Researcher: This site on the KINB signaling pathway activation protein from an unclassified Bacillus mixes oily side chains with charges of both signs. How does a binder cover the greasy patches without leaving charged groups stranded?

The target sequence is MNVITTFTEKRRQKQMKYERSVLREVNIEELKRKVQEFFGSTRLTAGLFKNPGILEACYDVALESYLLGANLSKFAHSGEAIESTLKRCEPEETHLIDTLYNFLLYWGAGEEGFYSEALYFQCEQYVRSWWMAGYEKGRRRYKLRLH

The starting design, a 69-residue minibinder, is MSFARFLSYILKFVKFRLRFLKEIIKRLEKNGGKNGDEVRRYKRFFKRTERRYEILEELVEEEEEEEEE

Here is the predicted structure of the unmutated complex.
């Protein structure tokens, strides 16, 4: 038995337990509301019920963004500024933005209004909004444990 | 919509993302050369997505068992 392998598996299980607890607290109505908030003024809204893959992508990316923020909130208790923490995950955040944008563009092929720089900007704001929510939630959970 | 149905709803998309990421990694590794950082980045995305799939699958099973009561 490799001690390093056992330690790595224990750390993985601890991370999974944390992320599982965060996911159990998900507010489905808030997920729906934010889709409307960030995409409600685009032609995407007209197609949301027509193509359920769009909603699946929006919800999945929201959960990933939320968990990314929550996981990185640990750096707040060591005094790191939020802007520095954002730089740590810039590749991951960009990947989530690109993932959402490309899937929304793909599912919206053949409809006017999906192809625009405005759609990419909306994806950026949506991902960042969920990232911030997760970061704040994780920061608050840590503070409560210290008290 | 129940929590179990919501989780099952997005589990399909996560499974699709795993296939997509795996294909990207295969293409990057096949084209060798100066793609080491990019391959490492996508493998990190894949590992993260894999963890999400496992958690969602476990949660769906738990919710279905509770519903059978």
């Amino acid at each position: 038995m490799n001690v390093i392998t056992t330690f790595t598996e224990k750390r993985r299980q601890k991370q999974m337990k944390y992320e599982r607890s965060v996911l159990r607290e998900v507010n489905i109505e808030e997920l729906k509301r934010k889709v409307q908030e960030f995409f409600g003024s685009t032609r995407l809204t007209a197609g949301l019920f027509k193509n359920p893959g769009i909603l699946e992508a929006c919800y999945d990316v929201a959960l990933e963004s939320y968990l990314l923020g929550a996981n990185l909130s640990k750096f707040a208790h060591s005094g790191e500024a939020i802007e520095s923490t954002l730089k740590r995950c810039e590749p991951e955040e960009t990947h989530l933005i690109d993932t959402l944008y490309n899937f929304l563009l793909y599912w919206g092929a053949g409809e006017e209004g999906f192809y625009s720089e405005a759609l990419y900007f909306q994806c950026e704001q949506y991902v960042r909004s969920w990232w911030m929510a997760g970061y704040e939630k994780g920061r608050r959970r840590y503070k409560l444990r210290l008290h | 919509m129940s929590f179990a149905r919501f989780l099952s709803y997005i589990l399909k998309f996560v499974k699709f993302r795993l296939r997509f990421l795996k294909e990207i990694i295969k293409r990057l590794e096949k084209n060798g050369g100066k793609n080491g950082d990019e391959v490492r980045r996508y493998k990190r995305f894949f590992k993260r997505t894999e963890r999400r799939y496992e958690i969602l699958e476990e949660l769906v099973e738990e919710e279905e068992e509770e519903e059978e009561e």

Modeller: Its first helix lays hydrophobic side chains against the target's I28, L31, Y59, L63 and F103, while its second supplies most of the salt bridges. All structures and effects here are computed predictions, unconfirmed by experiment.

Researcher: What happens with F6W in the first helix and E62Y in the second?

Modeller: The pair scores far below the start. The binder's F6 sat among the target's I28, L31, Y59 and L63, and its E62 paired with target R20 and R24. Tryptophan may be too bulky, and tyrosine lacks the charge, but the mutant has no reliable pose and neither mutation can be singled out.

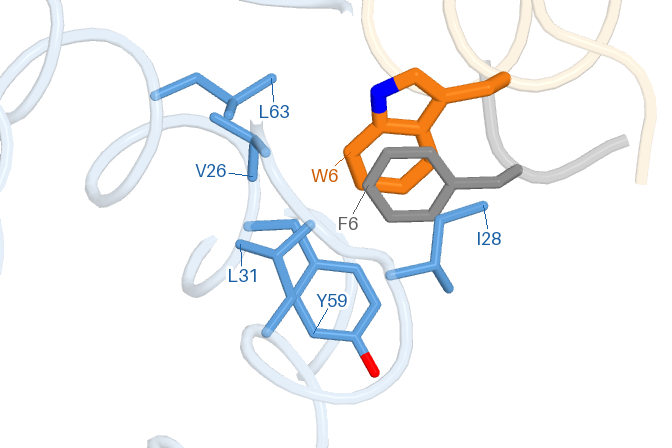
F6W near target I28, L31, Y59 and L63, with the old side chain gray, the new one orange and target residues blue. Each close-up shows one of several predicted models, with close polar atoms joined by dashes; the text counts only contacts that most of the models share.

Researcher: And Y9L, in the first helix?

Modeller: It scores level with the start, which remains the working design. Tyrosine hydrogen-bonded to the backbone of target P52 and lay against L55, E56 and Y59. Leucine touches only E56, so those other contacts appear dispensable.

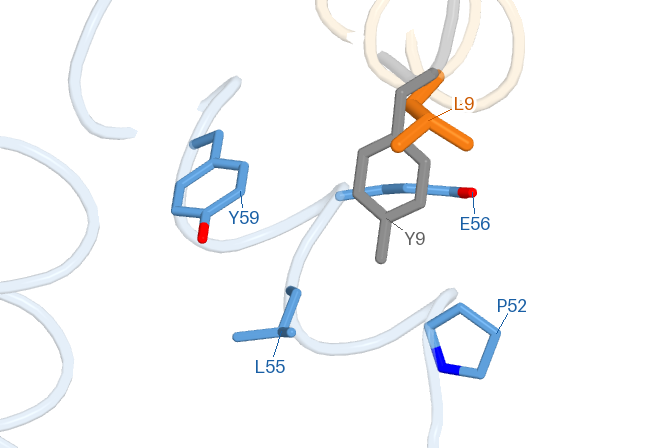
Y9L beside target P52, L55, E56 and Y59.

Researcher: What about Y9M?

Modeller: This is predicted to boost binding, and it enters the working design. Methionine gives up the hydrogen bond but still reaches target L55, E56 and Y59. Its flexible, unbranched chain may fit this surface more comfortably than a ring or a branched leucine. The binder's M1 also picks up target K32.

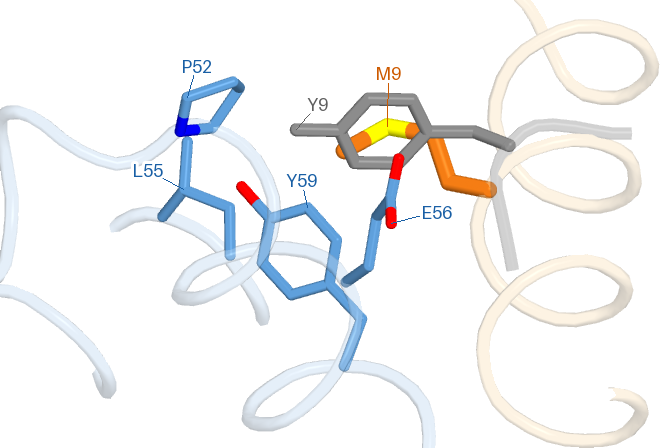
Y9M beside target P52, L55, E56 and Y59.

Researcher: Suppose M9H is combined with R44L in the second helix.

Modeller: Together they score below the working design. Histidine hydrogen-bonds to target E56 but leaves L55 and Y59, while leucine cannot keep arginine's salt bridge to target E92. The binder's R48 takes up that pairing, yet either mutation could account for the drop.

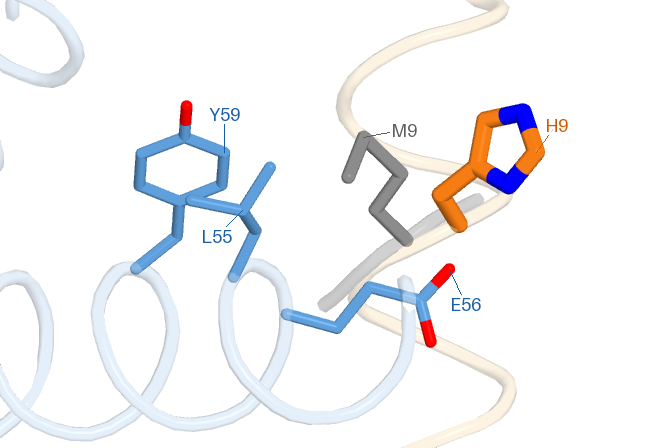
M9H with target L55, E56 and Y59.

Researcher: How does L59V fare, in the binder's second helix?

Modeller: It is predicted to diminish binding. Leucine spans target R20, L23 and R24, whereas valine reaches only R20. Arginine has a hydrocarbon stem, so this patch is greasier than it sounds, and valine is probably too short to cover it.

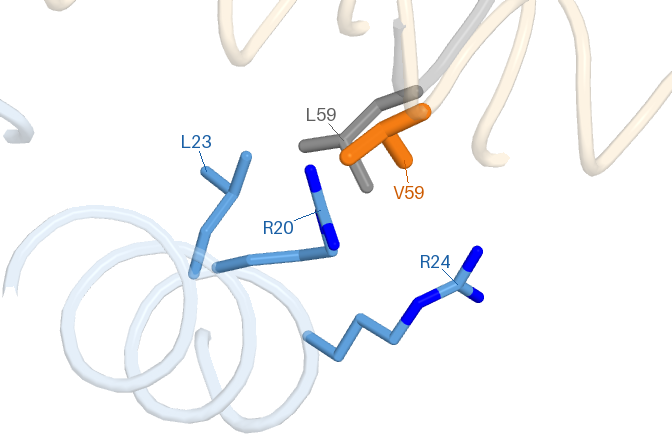
L59V against target R20, L23 and R24.

Researcher: What does R52Q do, on the same helix?

Modeller: Predicted binding is essentially unchanged, and arginine stays. Glutamine loses the salt bridges to target E19 and E64 and the contact with L67, though it still rests against E64. Salt bridges may gain little when their partners could be solvated by water instead.

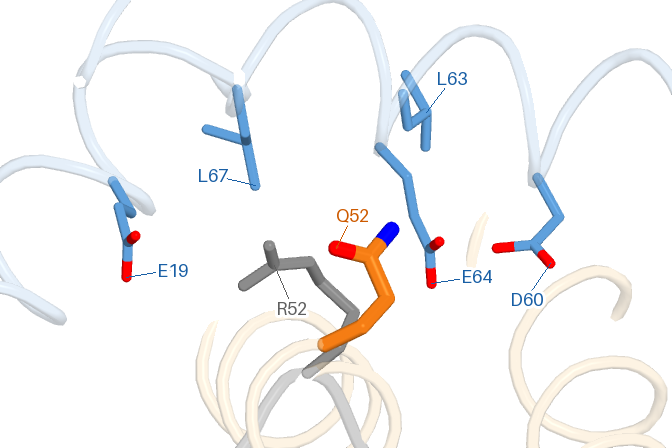
R52Q near target E19, E64 and L67.

Researcher: Take R17K in the first helix together with L59Q.

Modeller: That combination scores below the working design. Lysine keeps the salt bridge to target D60 and touches F103, but loses E64 and T99. Glutamine only grazes target R20 and R24, where leucine fitted closely. This step alone cannot divide the cost.

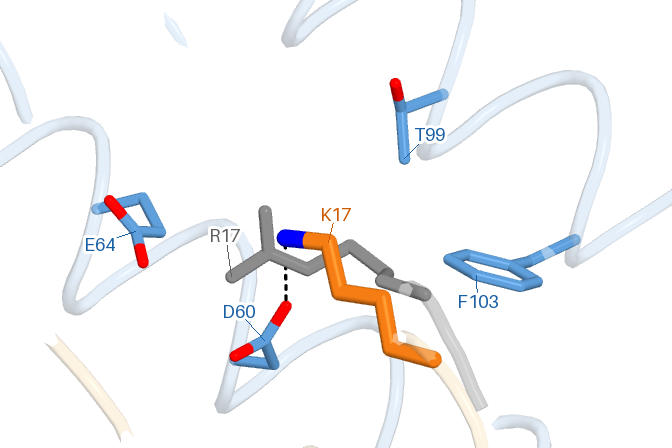
R17K among target D60, E64, T99 and F103.

Researcher: And K26R, further along the first helix?

Modeller: The score holds steady, and the mutation is left out. Neither side chain makes a lasting contact with the target, and the charge is the same.

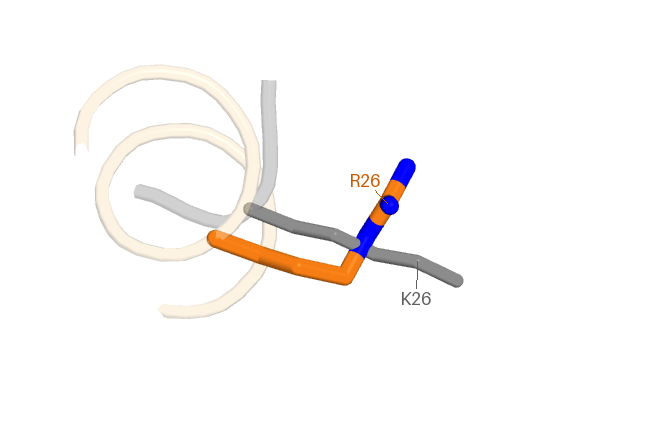
K26R, with no target residue close enough to be drawn.

Researcher: What about R17K by itself?

Modeller: It scores on a par with the working design, so R17 remains. Lysine again pairs with target D60 and lets go of E64 and T99. Since that is tolerated, L59Q probably caused the earlier pair's decline.

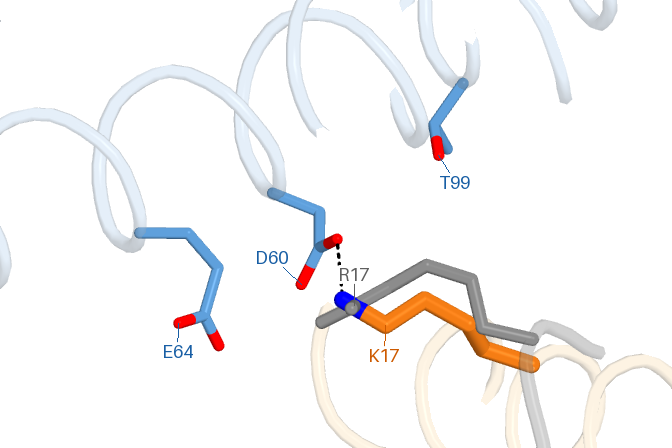
R17K near target D60, E64 and T99.

Researcher: How does R44Q compare?

Modeller: The prediction is that it diminishes binding. The salt bridge to target E92 disappears, and glutamine finds no stable partner. This charge seems to matter, which would also fit the step containing R44L.

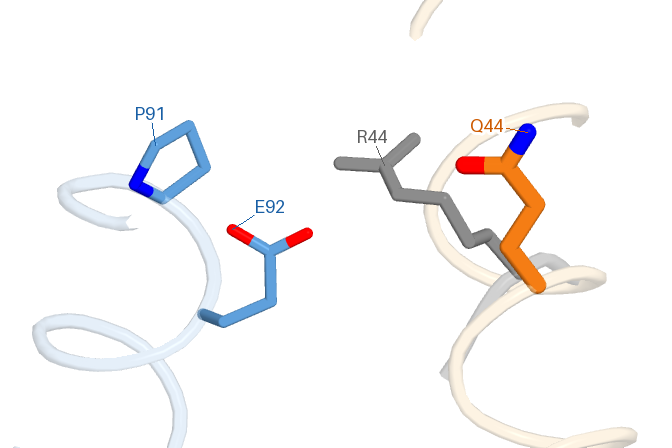
R44Q near target P91 and E92.

Researcher: What comes of R51P, within the second helix?

Modeller: It falls far below the working design in score. Arginine lay against target M16 and paired with E19, while proline merely brushes M16. Proline also lacks the backbone hydrogen that a helix needs, so it may distort neighbouring contacts.

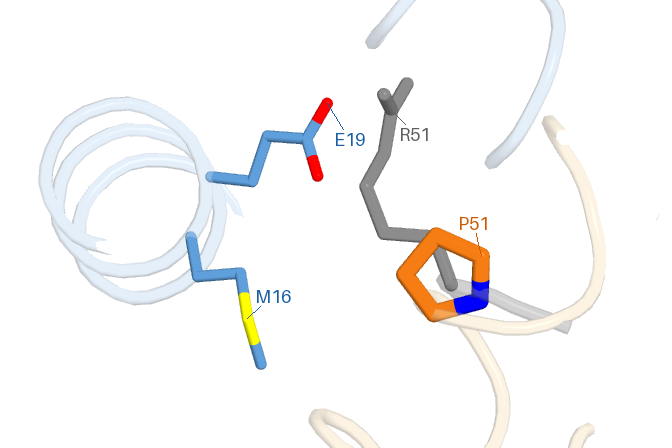
R51P beside target M16 and E19.

Researcher: And I55V, one turn along?

Modeller: It scores above the working design and is carried forward. Both side chains touch target M16, E19 and R20, so the local contacts don't explain the gain. The smaller valine may let the binder settle differently: its F13 now reaches target W107, its R17 meets F103, and its R48 pairs with E92.

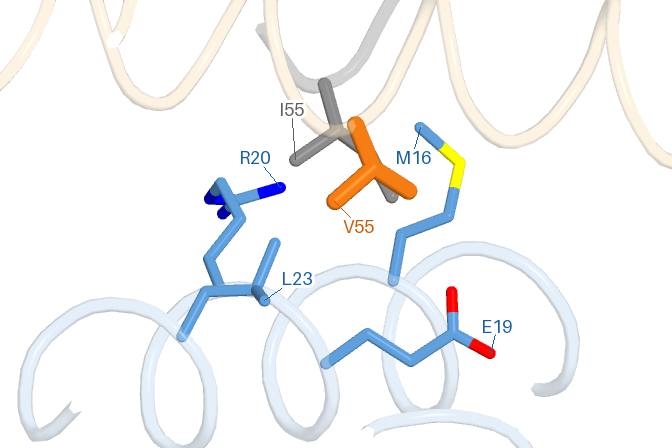
I55V against target M16, E19, R20 and L23.

Researcher: What is the effect of F45L, also in the second helix?

Modeller: Leucine is predicted to diminish binding. Either residue touches target H95, so no partner is lost. A flat aromatic ring may simply meet histidine better than a branched aliphatic chain does.

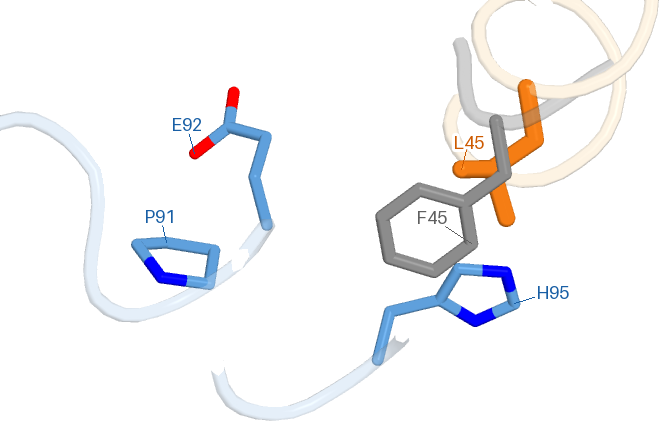
F45L near target P91, E92 and H95.

Researcher: What if E62R reverses a charge near that helix's end?

Modeller: It makes no appreciable difference to predicted binding and is not kept. Glutamate's salt bridges to target R20 and R24 give way to an arginine lying against the like-charged R20. The contacts don't explain this tolerance, though it hints that F6W was the costlier partner of E62Y.

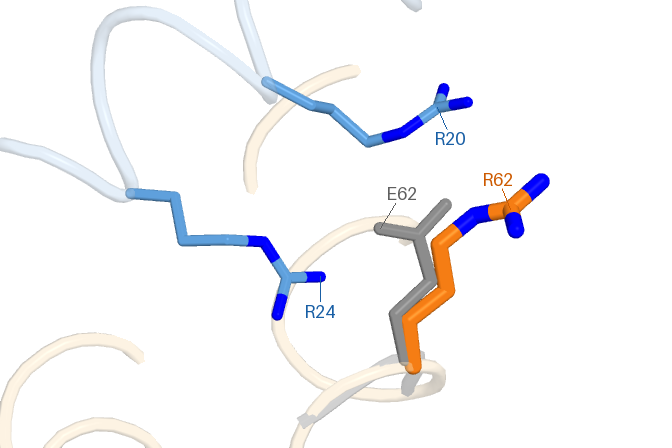
E62R beside target R20 and R24.

Researcher: How do Y42W and R51F fare together, both in the second helix?

Modeller: They are predicted to boost binding, and both join the working design. Tryptophan rests against target H95, which tyrosine only skimmed. Phenylalanine trades the salt bridge to target E19 for broad contact with R12, Q15, M16 and E19, presumably along their nonpolar portions. Either or both could be responsible.

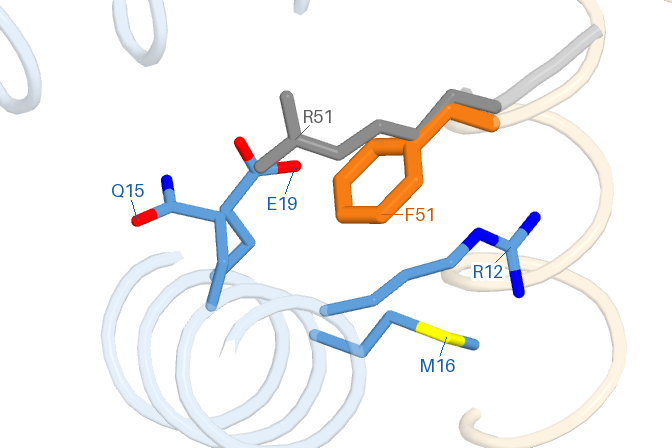
R51F against target R12, Q15, M16 and E19.

Researcher: What about R48K, between those positions?

Modeller: The score is about the same, so arginine is retained. In the current design it leans against target E92, whereas lysine forms a salt bridge there. Both positive side chains appear to serve.

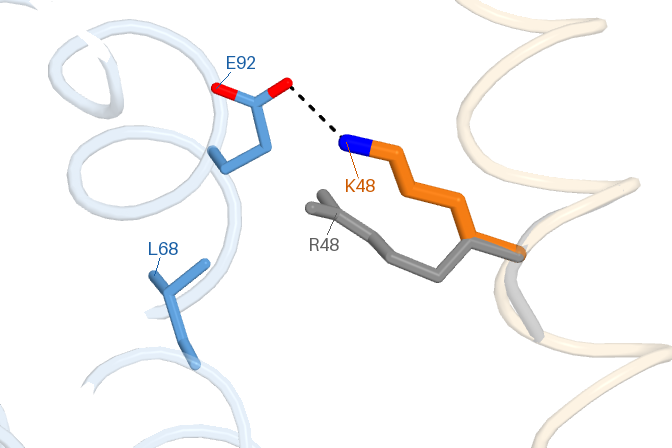
R48K near target L68 and E92.

Researcher: Consider V55S with E63D, at the end of the same helix.

Modeller: These are predicted to diminish binding sharply. Serine keeps target M16 but loses valine's contacts with E19 and R20, while aspartate preserves glutamate's salt bridge to target R24. The small, polar serine is the likelier cause, although it is not isolated.

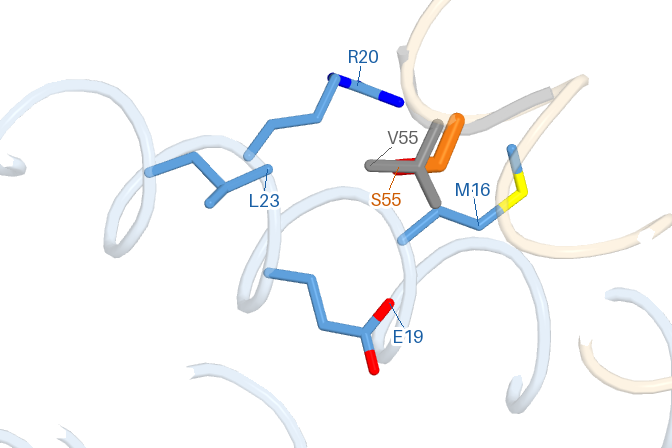
V55S near target M16, E19, R20 and L23.

Researcher: And I10H in the first helix with W42Q?

Modeller: The result scores far below the working design. Histidine keeps isoleucine's contacts with target D60 and L63 but loses Y59, as does the binder's neighbouring M9. Glutamine hardly reaches target H95, where tryptophan sat. Both mutations make a hydrophobic contact polar, and their shares are unknown.

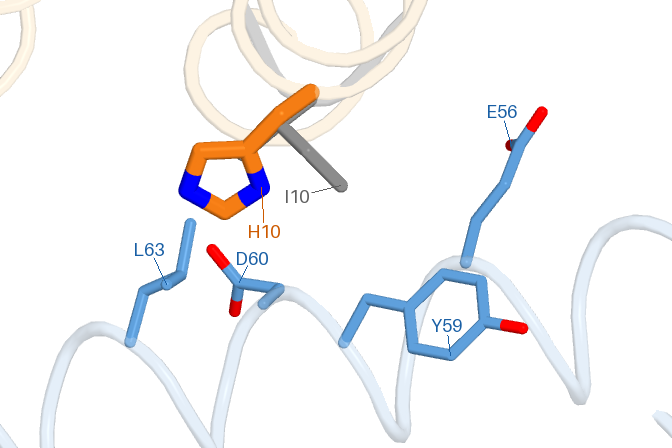
I10H among target E56, Y59, D60 and L63.

Researcher: Which design comes out best overall?

Modeller: The one carrying Y9M, Y42W, R51F and I55V. It scores far above the start, and its predicted interface is confident.

Its sequence is MSFARFLSMILKFVKFRLRFLKEIIKRLEKNGGKNGDEVRRWKRFFKRTEFRYEVLEELVEEEEEEEEE

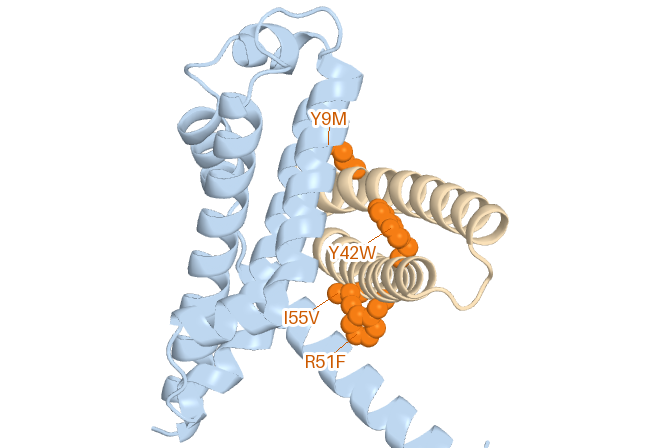
The whole final complex, with the target pale blue, the binder pale orange and side chains that differ from the start as orange spheres.

Researcher: So what does this target want from a binder?

Modeller: The predictions favor well-fitted hydrophobic side chains, even against charged parts of the target. On the binder's first helix, F6, M9 and I10 gather around target Y59, while F13 and F16, neither of them varied, cover F103 and W107.

On the second helix, they favor a compact nonpolar residue at 55, leucine's reach at 59, and an aromatic ring at 45 facing target H95. Aromatics at 42 and 51 are also favored, though only as a pair. The positive charge at 44, opposite target E92, looks worth keeping, while 17 and 48 accept lysine, 52 tolerates glutamine and 62 even tolerates a reversed charge.

The predictions argue against proline within the second helix and against shortening position 59. On the weaker evidence of paired mutations, they also discourage extra bulk at 6 and polar replacements at 10, 42, 55 and 59.